The target was a DUF4325 domain-containing protein from Acinetobacter.

Target sequence: MSKTVMKINVARDFSKNPSGRYIKDGKTSGEVFLKNVLLPAVNTHDLVEIDFDGVRGYGSSFLEEAFGGFIRETKMTLVEFFKKVIIITKDPLLEQEIQGYLVDEVNRLKNP

Starting nanobody, numbered sequentially along the chain: DVQLVESGGGLVQPGGSLRLSCVASELGIFLQILGWVRQAPGKGLEWVSDIWPGDITEYADSVKGRFAISRDNAKNTLYLQMNRLKPEDTAVYYCARHSGGFGLEDLDGILIAGQGTQVTVSS

Here is the predicted structure of the unmutated complex.
Amino acid sequence: MSKTVMKINVARDFSKNPSGRYIKDGKTSGEVFLKNVLLPAVNTHDLVEIDFDGVRGYGSSFLEEAFGGFIRETKMTLVEFFKKVIIITKDPLLEQEIQGYLVDEVNRLKNP
Amino acid sequence: DVQLVESGGGLVQPGGSLRLSCVASELGIFLQILGWVRQAPGKGLEWVSDIWPGDITEYADSVKGRFAISRDNAKNTLYLQMNRLKPEDTAVYYCARHSGGFGLEDLDGILIAGQGTQVTVSS
Repeated sequence: MSKTVMKINVARDFSKNPSGRYIKDGKTSGEVFLKNVLLPAVNTHDLVEIDFDGVRGYGSSFLEEAFGGFIRETKMTLVEFFKKVIIITKDPLLEQEIQGYLVDEVNRLKNP
Repeated sequence: DVQLVESGGGLVQPGGSLRLSCVASELGIFLQILGWVRQAPGKGLEWVSDIWPGDITEYADSVKGRFAISRDNAKNTLYLQMNRLKPEDTAVYYCARHSGGFGLEDLDGILIAGQGTQVTVSS
């Protein structure tokens, strides 16, 4: 009945300006977020909340590697992803980018 | 604080139609799992319908074919179009945000719900 929830605020817990794609691009890159924050949270909790409140800016490469990379790593469908991950933001452009990266990668895996 | 505010309820004859609205504040709805639950007089909550990111929709068997869930991301609003209404559809209807982790028919997954809007179907 009870579920475990990991709450992550990106600005407070990671970076106010996450950018870059790979580990070699820096400590606030998408790959760092994916491997050190997101995957461990999903593997250890029933639900993961990712809150973007307070983020001042973000790179498209950061978002694609964090979320597209998550789909590449886990092979989840869109339904499976949203059963595990809750994304909190008021920014409609951020919402559109994240959904786009998730959908694109899910579709690519269906049609290799 | 995130708030969901329902509207559009009322009194309608059997066979009539209503459209319910739910406006969300302080949270974008595009990446959320949203839905409708209802409570008939003296009864428990009953799942009605939900919509997922990617516009994937689900309906309870009792409303399938008569109700249509939709959303307008620009207005941050969720809708429930209710057609061919029956007396047994009489209930308070609540807009709800759901976690997904318990399955959408499982009411334990509701994260937040609004105050509700009354729908009464009567001759």

None of these binders was made or tested, and all structures and binding effects are predictions.

The first mutant, L27S/F30T, was predicted to bind much more weakly than the starting nanobody. Binder Leu27 had rested against target Ile88, while binder Phe30 had lain along Glu95, Gln96 and Gln99 of a target helix, its backbone hydrogen-bonded to Glu95. The mutant could not be placed reliably on the target. Two small polar side chains probably gave up too much nonpolar contact, though their effects could not be separated. The starting sequence remained the working design.

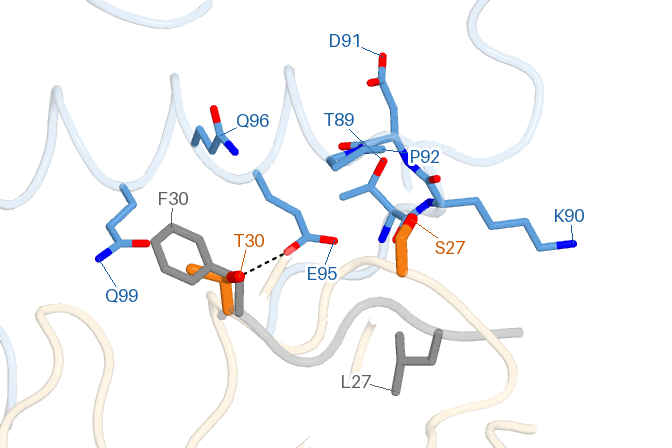
L27S/F30T near target Thr89, Glu95, Gln96 and Gln99, with old side chains in gray, new ones in orange and target residues in blue. Only one of the repeated predictions is pictured each time, with dashes for its possible hydrogen bonds; some don't hold up in repeat predictions, and the text doesn't count them.

G54L also weakened predicted binding sharply. Binder Gly54 had only grazed target Leu78 and Gln99, and the leucine version had no dependable bound structure. Glycine fits tight spaces and adopts backbone angles that are unfavorable for other residues, so leucine may have crowded the site or distorted the loop.

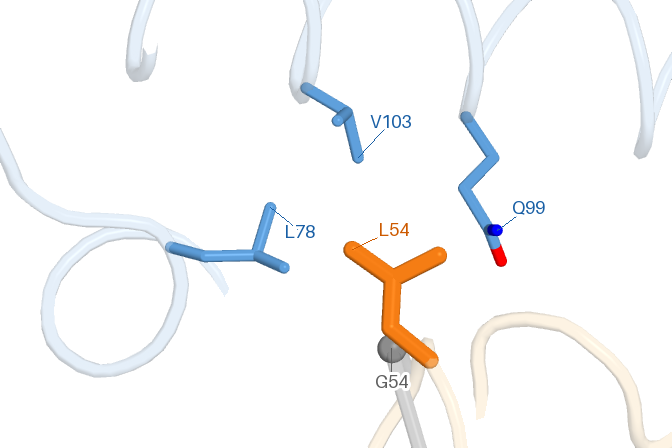
G54L overlaid on the working design's pose, beside target Leu78, Gln99 and Val103.

With Q32M/G100D, the nanobody was expected to bind far more weakly. Binder Gln32 had hydrogen-bonded to the backbone of target Ile87, and binder Gly100 had lightly brushed target Lys83. The new contacts were uncertain. Methionine lacks glutamine's amide and probably forfeited the hydrogen bond, but replacing the glycine could have been equally costly.

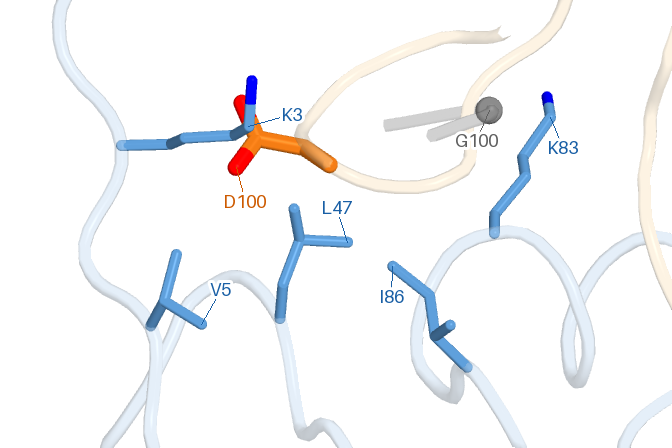
G100D overlaid on the working design's pose, near target Lys3, Leu47, Lys83 and Ile86.

F30Q/G109Y gave much weaker predicted binding. Binder Gly109 had made no lasting contact with the target, whereas Phe30 had covered part of the target helix. No clear binding mode emerged. Polar glutamine may have been a poor partner for the carbon-rich stems of target Glu95, Gln96 and Gln99, although tyrosine could also have reshaped the binder's long third binding loop.

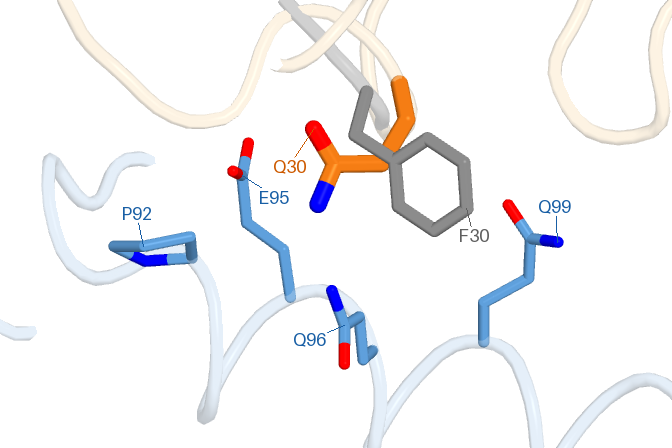
F30Q superimposed on the earlier pose, with target Pro92, Glu95, Gln96 and Gln99.

The single substitution L111V was predicted to make the nanobody bind far more weakly. Binder Leu111 had made only glancing contact with target Ile86, yet shortening it left the whole complex uncertain. The contacts did not explain so large an effect.

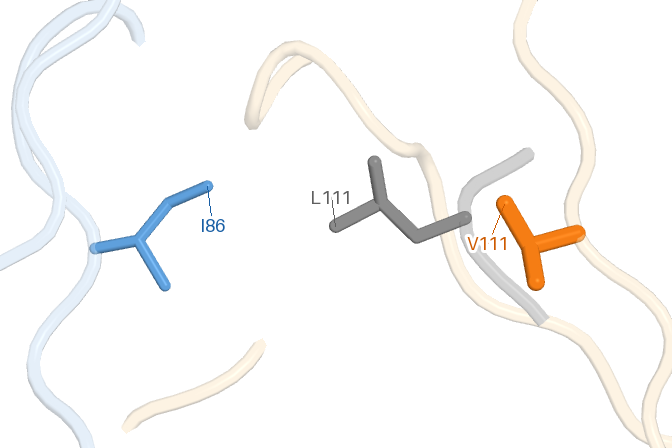
L111V superimposed on the earlier pose, next to target Ile86.

Next came G100S, which was computed to bind much more weakly. Binder Gly100 had scarcely reached target Lys83, and the serine mutant could not be positioned with confidence. Since even a small side chain was costly on its own, the loop may have depended on glycine's conformational freedom. That would also fit the earlier result with aspartate.

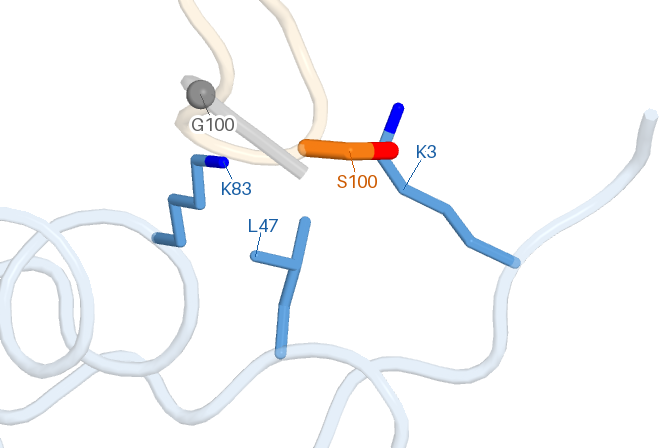
G100S overlaid on the working design's pose, near target Lys3, Leu47 and Lys83.

G101L/E105G was predicted to bind more tightly and became the working design. Where binder Gly101 had merely skimmed target Lys83, leucine settled against Lys3 and Asp46 in the target's loops. Binder position 105 made no persistent contact before or after. The added packing was a plausible source of the gain, since even charged residues offer methylene groups to a nonpolar neighbor, but an indirect contribution from E105G could not be excluded.

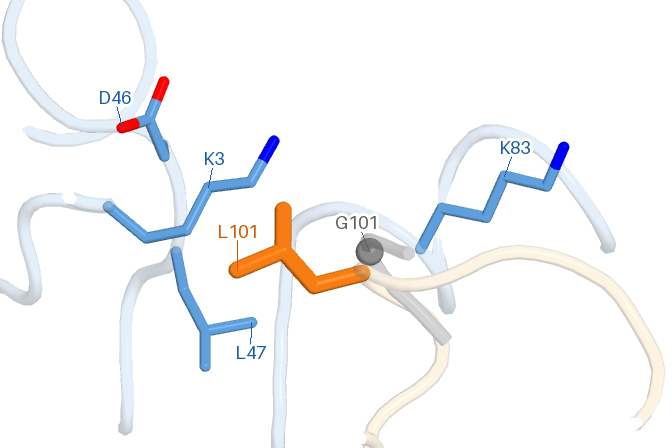
G101L among target Lys3, Asp46, Leu47 and Lys83.

Adding F30L/S99R to this design made predicted binding far weaker. Binder Phe30 had still lain along the target helix, with binder Ser99 just within reach of target Leu47, and neither replacement could be located reliably. Leucine preserved nonpolar character, but its branched shape may have fitted the helix poorly. Alternatively, the long, charged arginine may have lacked room.

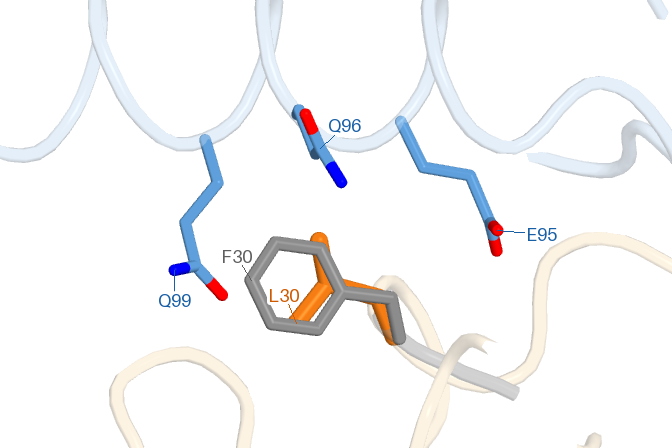
F30L superimposed on the earlier pose, with target Glu95, Gln96 and Gln99.

The I29N/L101D mutant was expected to bind much more weakly. Binder Ile29 had had little contact with target Glu95, while binder Leu101 had leaned on target Lys3 and Asp46. Although no trustworthy complex was obtained, aspartate would plausibly have been repelled by Asp46. Asparagine might also have removed nonpolar support within the binder's first binding loop.

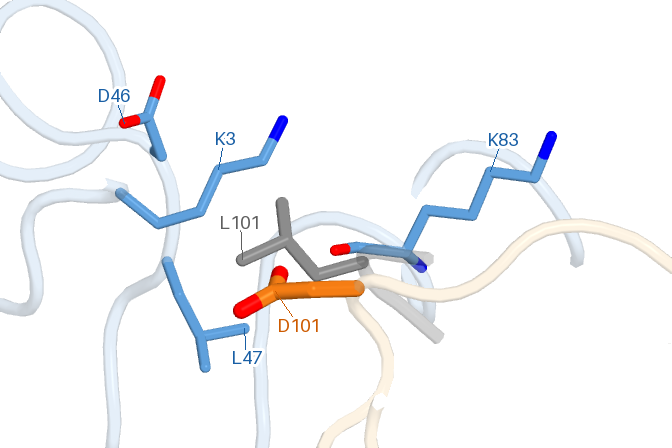
L101D overlaid on the working design's pose, among target Lys3, Asp46, Leu47 and Lys83.

For G54L/L101Y, the prediction was much weaker binding. In the working design, the backbone of binder Gly54 had formed a hydrogen bond to target Gln99, and binder Leu101 had contacted target Lys3 and Asp46. The mutant's placement was unresolved. Because G54L had already been damaging alone, it could have accounted for the loss, and this pair said little about tyrosine.

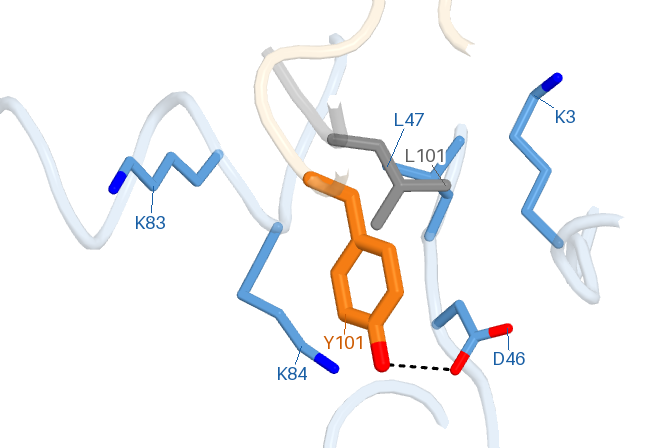
L101Y with target Lys3, Asp46, Leu47, Lys83 and Lys84.

E26Y/I33T was modelled as binding far more weakly. Binder Glu26 had formed a salt bridge with target Lys90, while binder Ile33 by now made only slight contact with target Phe82. The new arrangement was unclear, but neutral tyrosine could not have preserved the charge pair. That loss, the smaller and more polar threonine, or both may have been responsible.

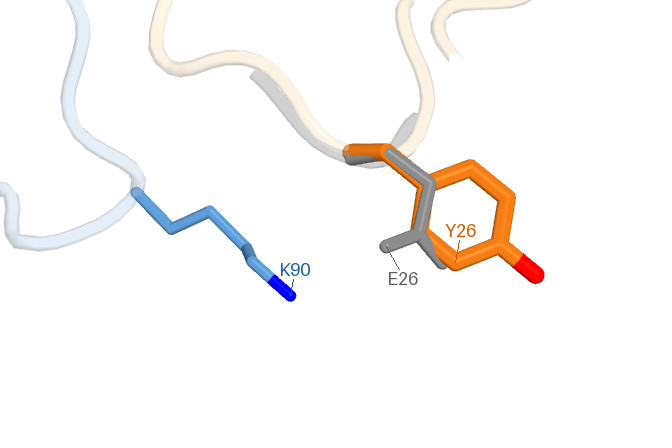
E26Y superimposed on the earlier pose, beside target Lys90.

Predicted binding was also much weaker for Q32Y/L101Q. The pair replaced both the binder amide that bonded to the backbone of target Ile87 and the leucine that met target Lys3 and Asp46, and it yielded no convincing complex. Tyrosine can form hydrogen bonds, but its hydroxyl sits beyond a rigid ring and probably could not reproduce glutamine's geometry. The share due to position 101 remained unknown.

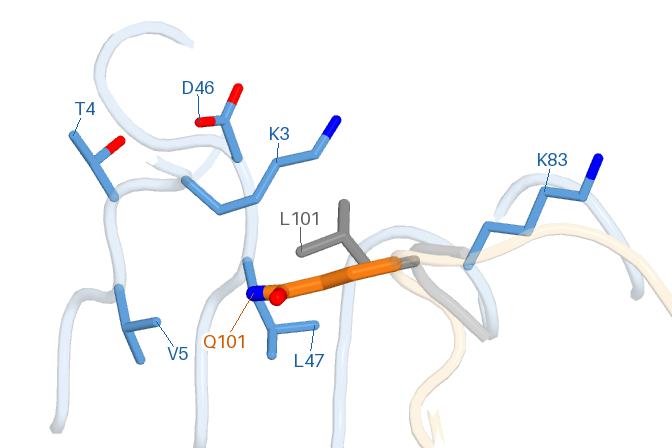
L101Q overlaid on the working design's pose, near target Lys3, Asp46, Leu47 and Lys83.

A mutant carrying P53E/F102L was predicted to bind far more weakly. Binder Pro53 had sat against target Phe82, and binder Phe102 against target Lys3. The replacements' contacts could not be established. Glutamate would have put a charge beside an aromatic ring and released proline's restraint on the backbone, while leucine offered the lysine no flat face. Either change could have hurt.

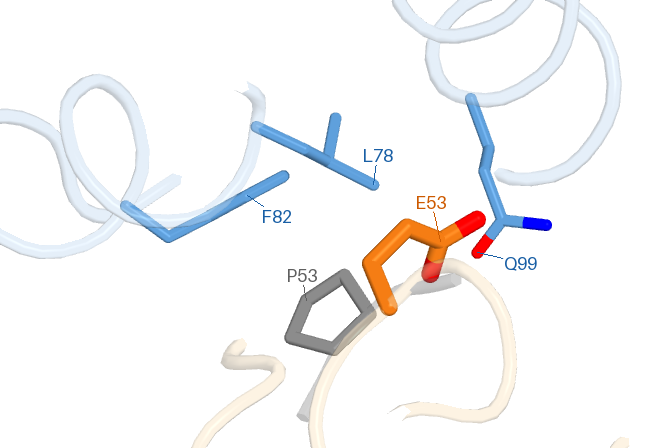
P53E superimposed on the earlier pose, with target Leu78, Phe82 and Gln99.

With F30M alone, the nanobody was predicted to bind much more tightly, and the substitution joined G101L/E105G in the working design. Binder Met30 kept the backbone hydrogen bond to target Glu95 and lay against Glu95, Gln96 and Gln99, just as phenylalanine had. The identity of its partners therefore did not explain the gain. A flexible, unbranched, nonpolar chain may simply have followed the helix surface more closely. Threonine, glutamine and leucine each lack part of that combination, although none had been tried alone.

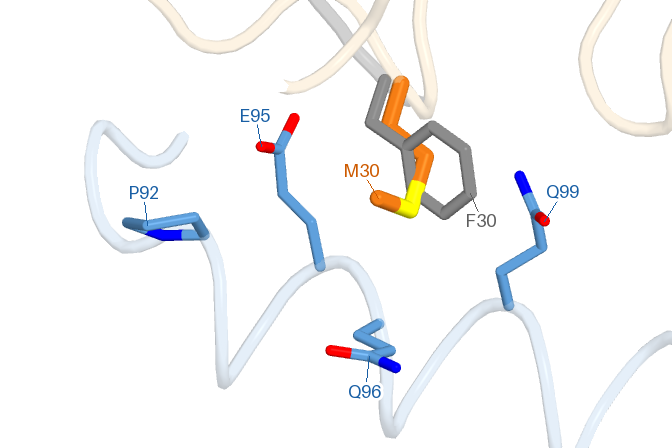
F30M beside target Pro92, Glu95, Gln96 and Gln99.

G28Y led to far weaker predicted binding. Binder Gly28 and target Thr89 had been joined by a hydrogen bond between their backbones, and the mutant had no well-defined position on the target. Such a bond requires the main chains to approach closely, which a bulky ring probably hindered.

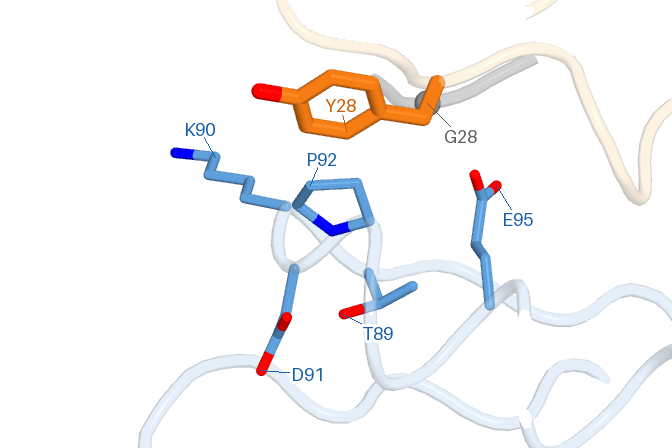
G28Y near target Thr89, Lys90, Asp91, Pro92 and Glu95.

L101Y/D106S was expected to bind more tightly, and both substitutions entered the working design. Binder Tyr101 retained leucine's contacts with target Lys3 and Asp46 and also reached Leu47 on a target strand. Neither aspartate nor serine at binder position 106 engaged the target consistently. The larger ring probably covered this patch more fully, though its effect was not isolated. The result also supported the view that G54L had caused the loss in G54L/L101Y.

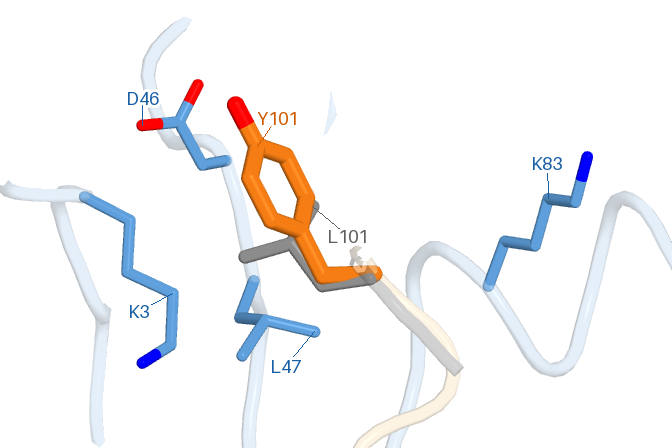
L101Y among target Lys3, Asp46, Leu47 and Lys83.

The L27F/I56L mutant was computed to bind much more weakly. Binder Leu27 had fitted against target Ile88, but phenylalanine lost that contact and only brushed target Thr89 and Lys90. Binder position 56 stayed in marginal contact with target Val79. This pattern suggested that the ring was a poor fit at position 27, without ruling out a cost from I56L.

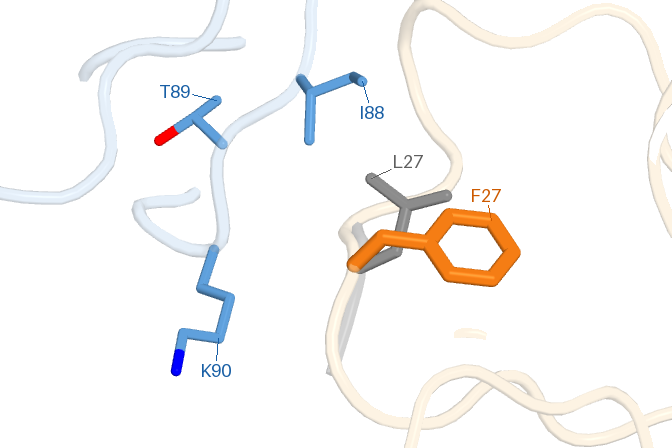
L27F beside target Ile88, Thr89 and Lys90.

The best design overall carried F30M/G101Y/E105G/D106S. It was predicted to bind much more tightly than the starting nanobody, and its interface was modelled with confidence.

Final sequence: DVQLVESGGGLVQPGGSLRLSCVASELGIMLQILGWVRQAPGKGLEWVSDIWPGDITEYADSVKGRFAISRDNAKNTLYLQMNRLKPEDTAVYYCARHSGYFGLGSLDGILIAGQGTQVTVSS

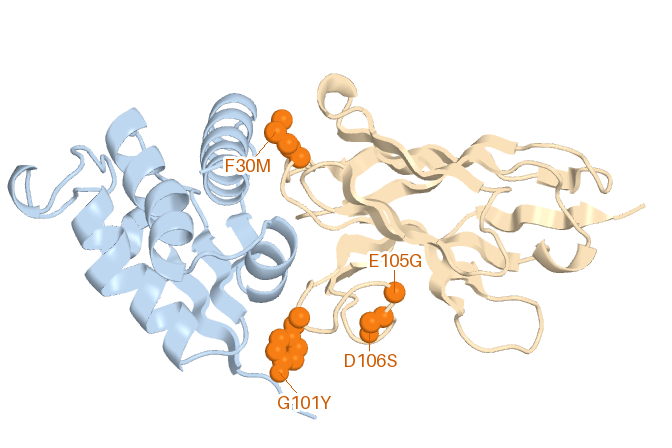
The whole final complex, with the target in pale blue, the binder in pale orange and side chains that differ from the start as orange spheres.

Taken together, the predictions favored a binder with well-fitted nonpolar side chains supported by precisely placed polar contacts. The clearest preference was for flexible methionine at binder position 30, along target Glu95, Gln96 and Gln99. At binder position 101, a large uncharged side chain, leucine or preferably tyrosine, accompanied tighter predicted binding at the target patch of Lys3, Asp46 and Leu47. Leucine appeared to suit binder position 27, against target Ile88. Binder Leu31, Trp52 and Pro53 formed a nonpolar cluster around target Phe82, though Leu31 and Trp52 were never varied.

For the polar contacts, the favored designs kept an acidic side chain at binder position 26 for target Lys90, glutamine at 32 for the backbone of target Ile87, and glycine at 28 for a close approach to target Thr89.

The predictions argued most directly against replacing binder Gly28, Gly54 or Gly100, or shortening Leu111, since each change was costly alone. With less certainty, because the substitutions came in pairs, they also disfavored polar side chains at binder position 30, serine or phenylalanine at 27, and negative charge at 53 or 101.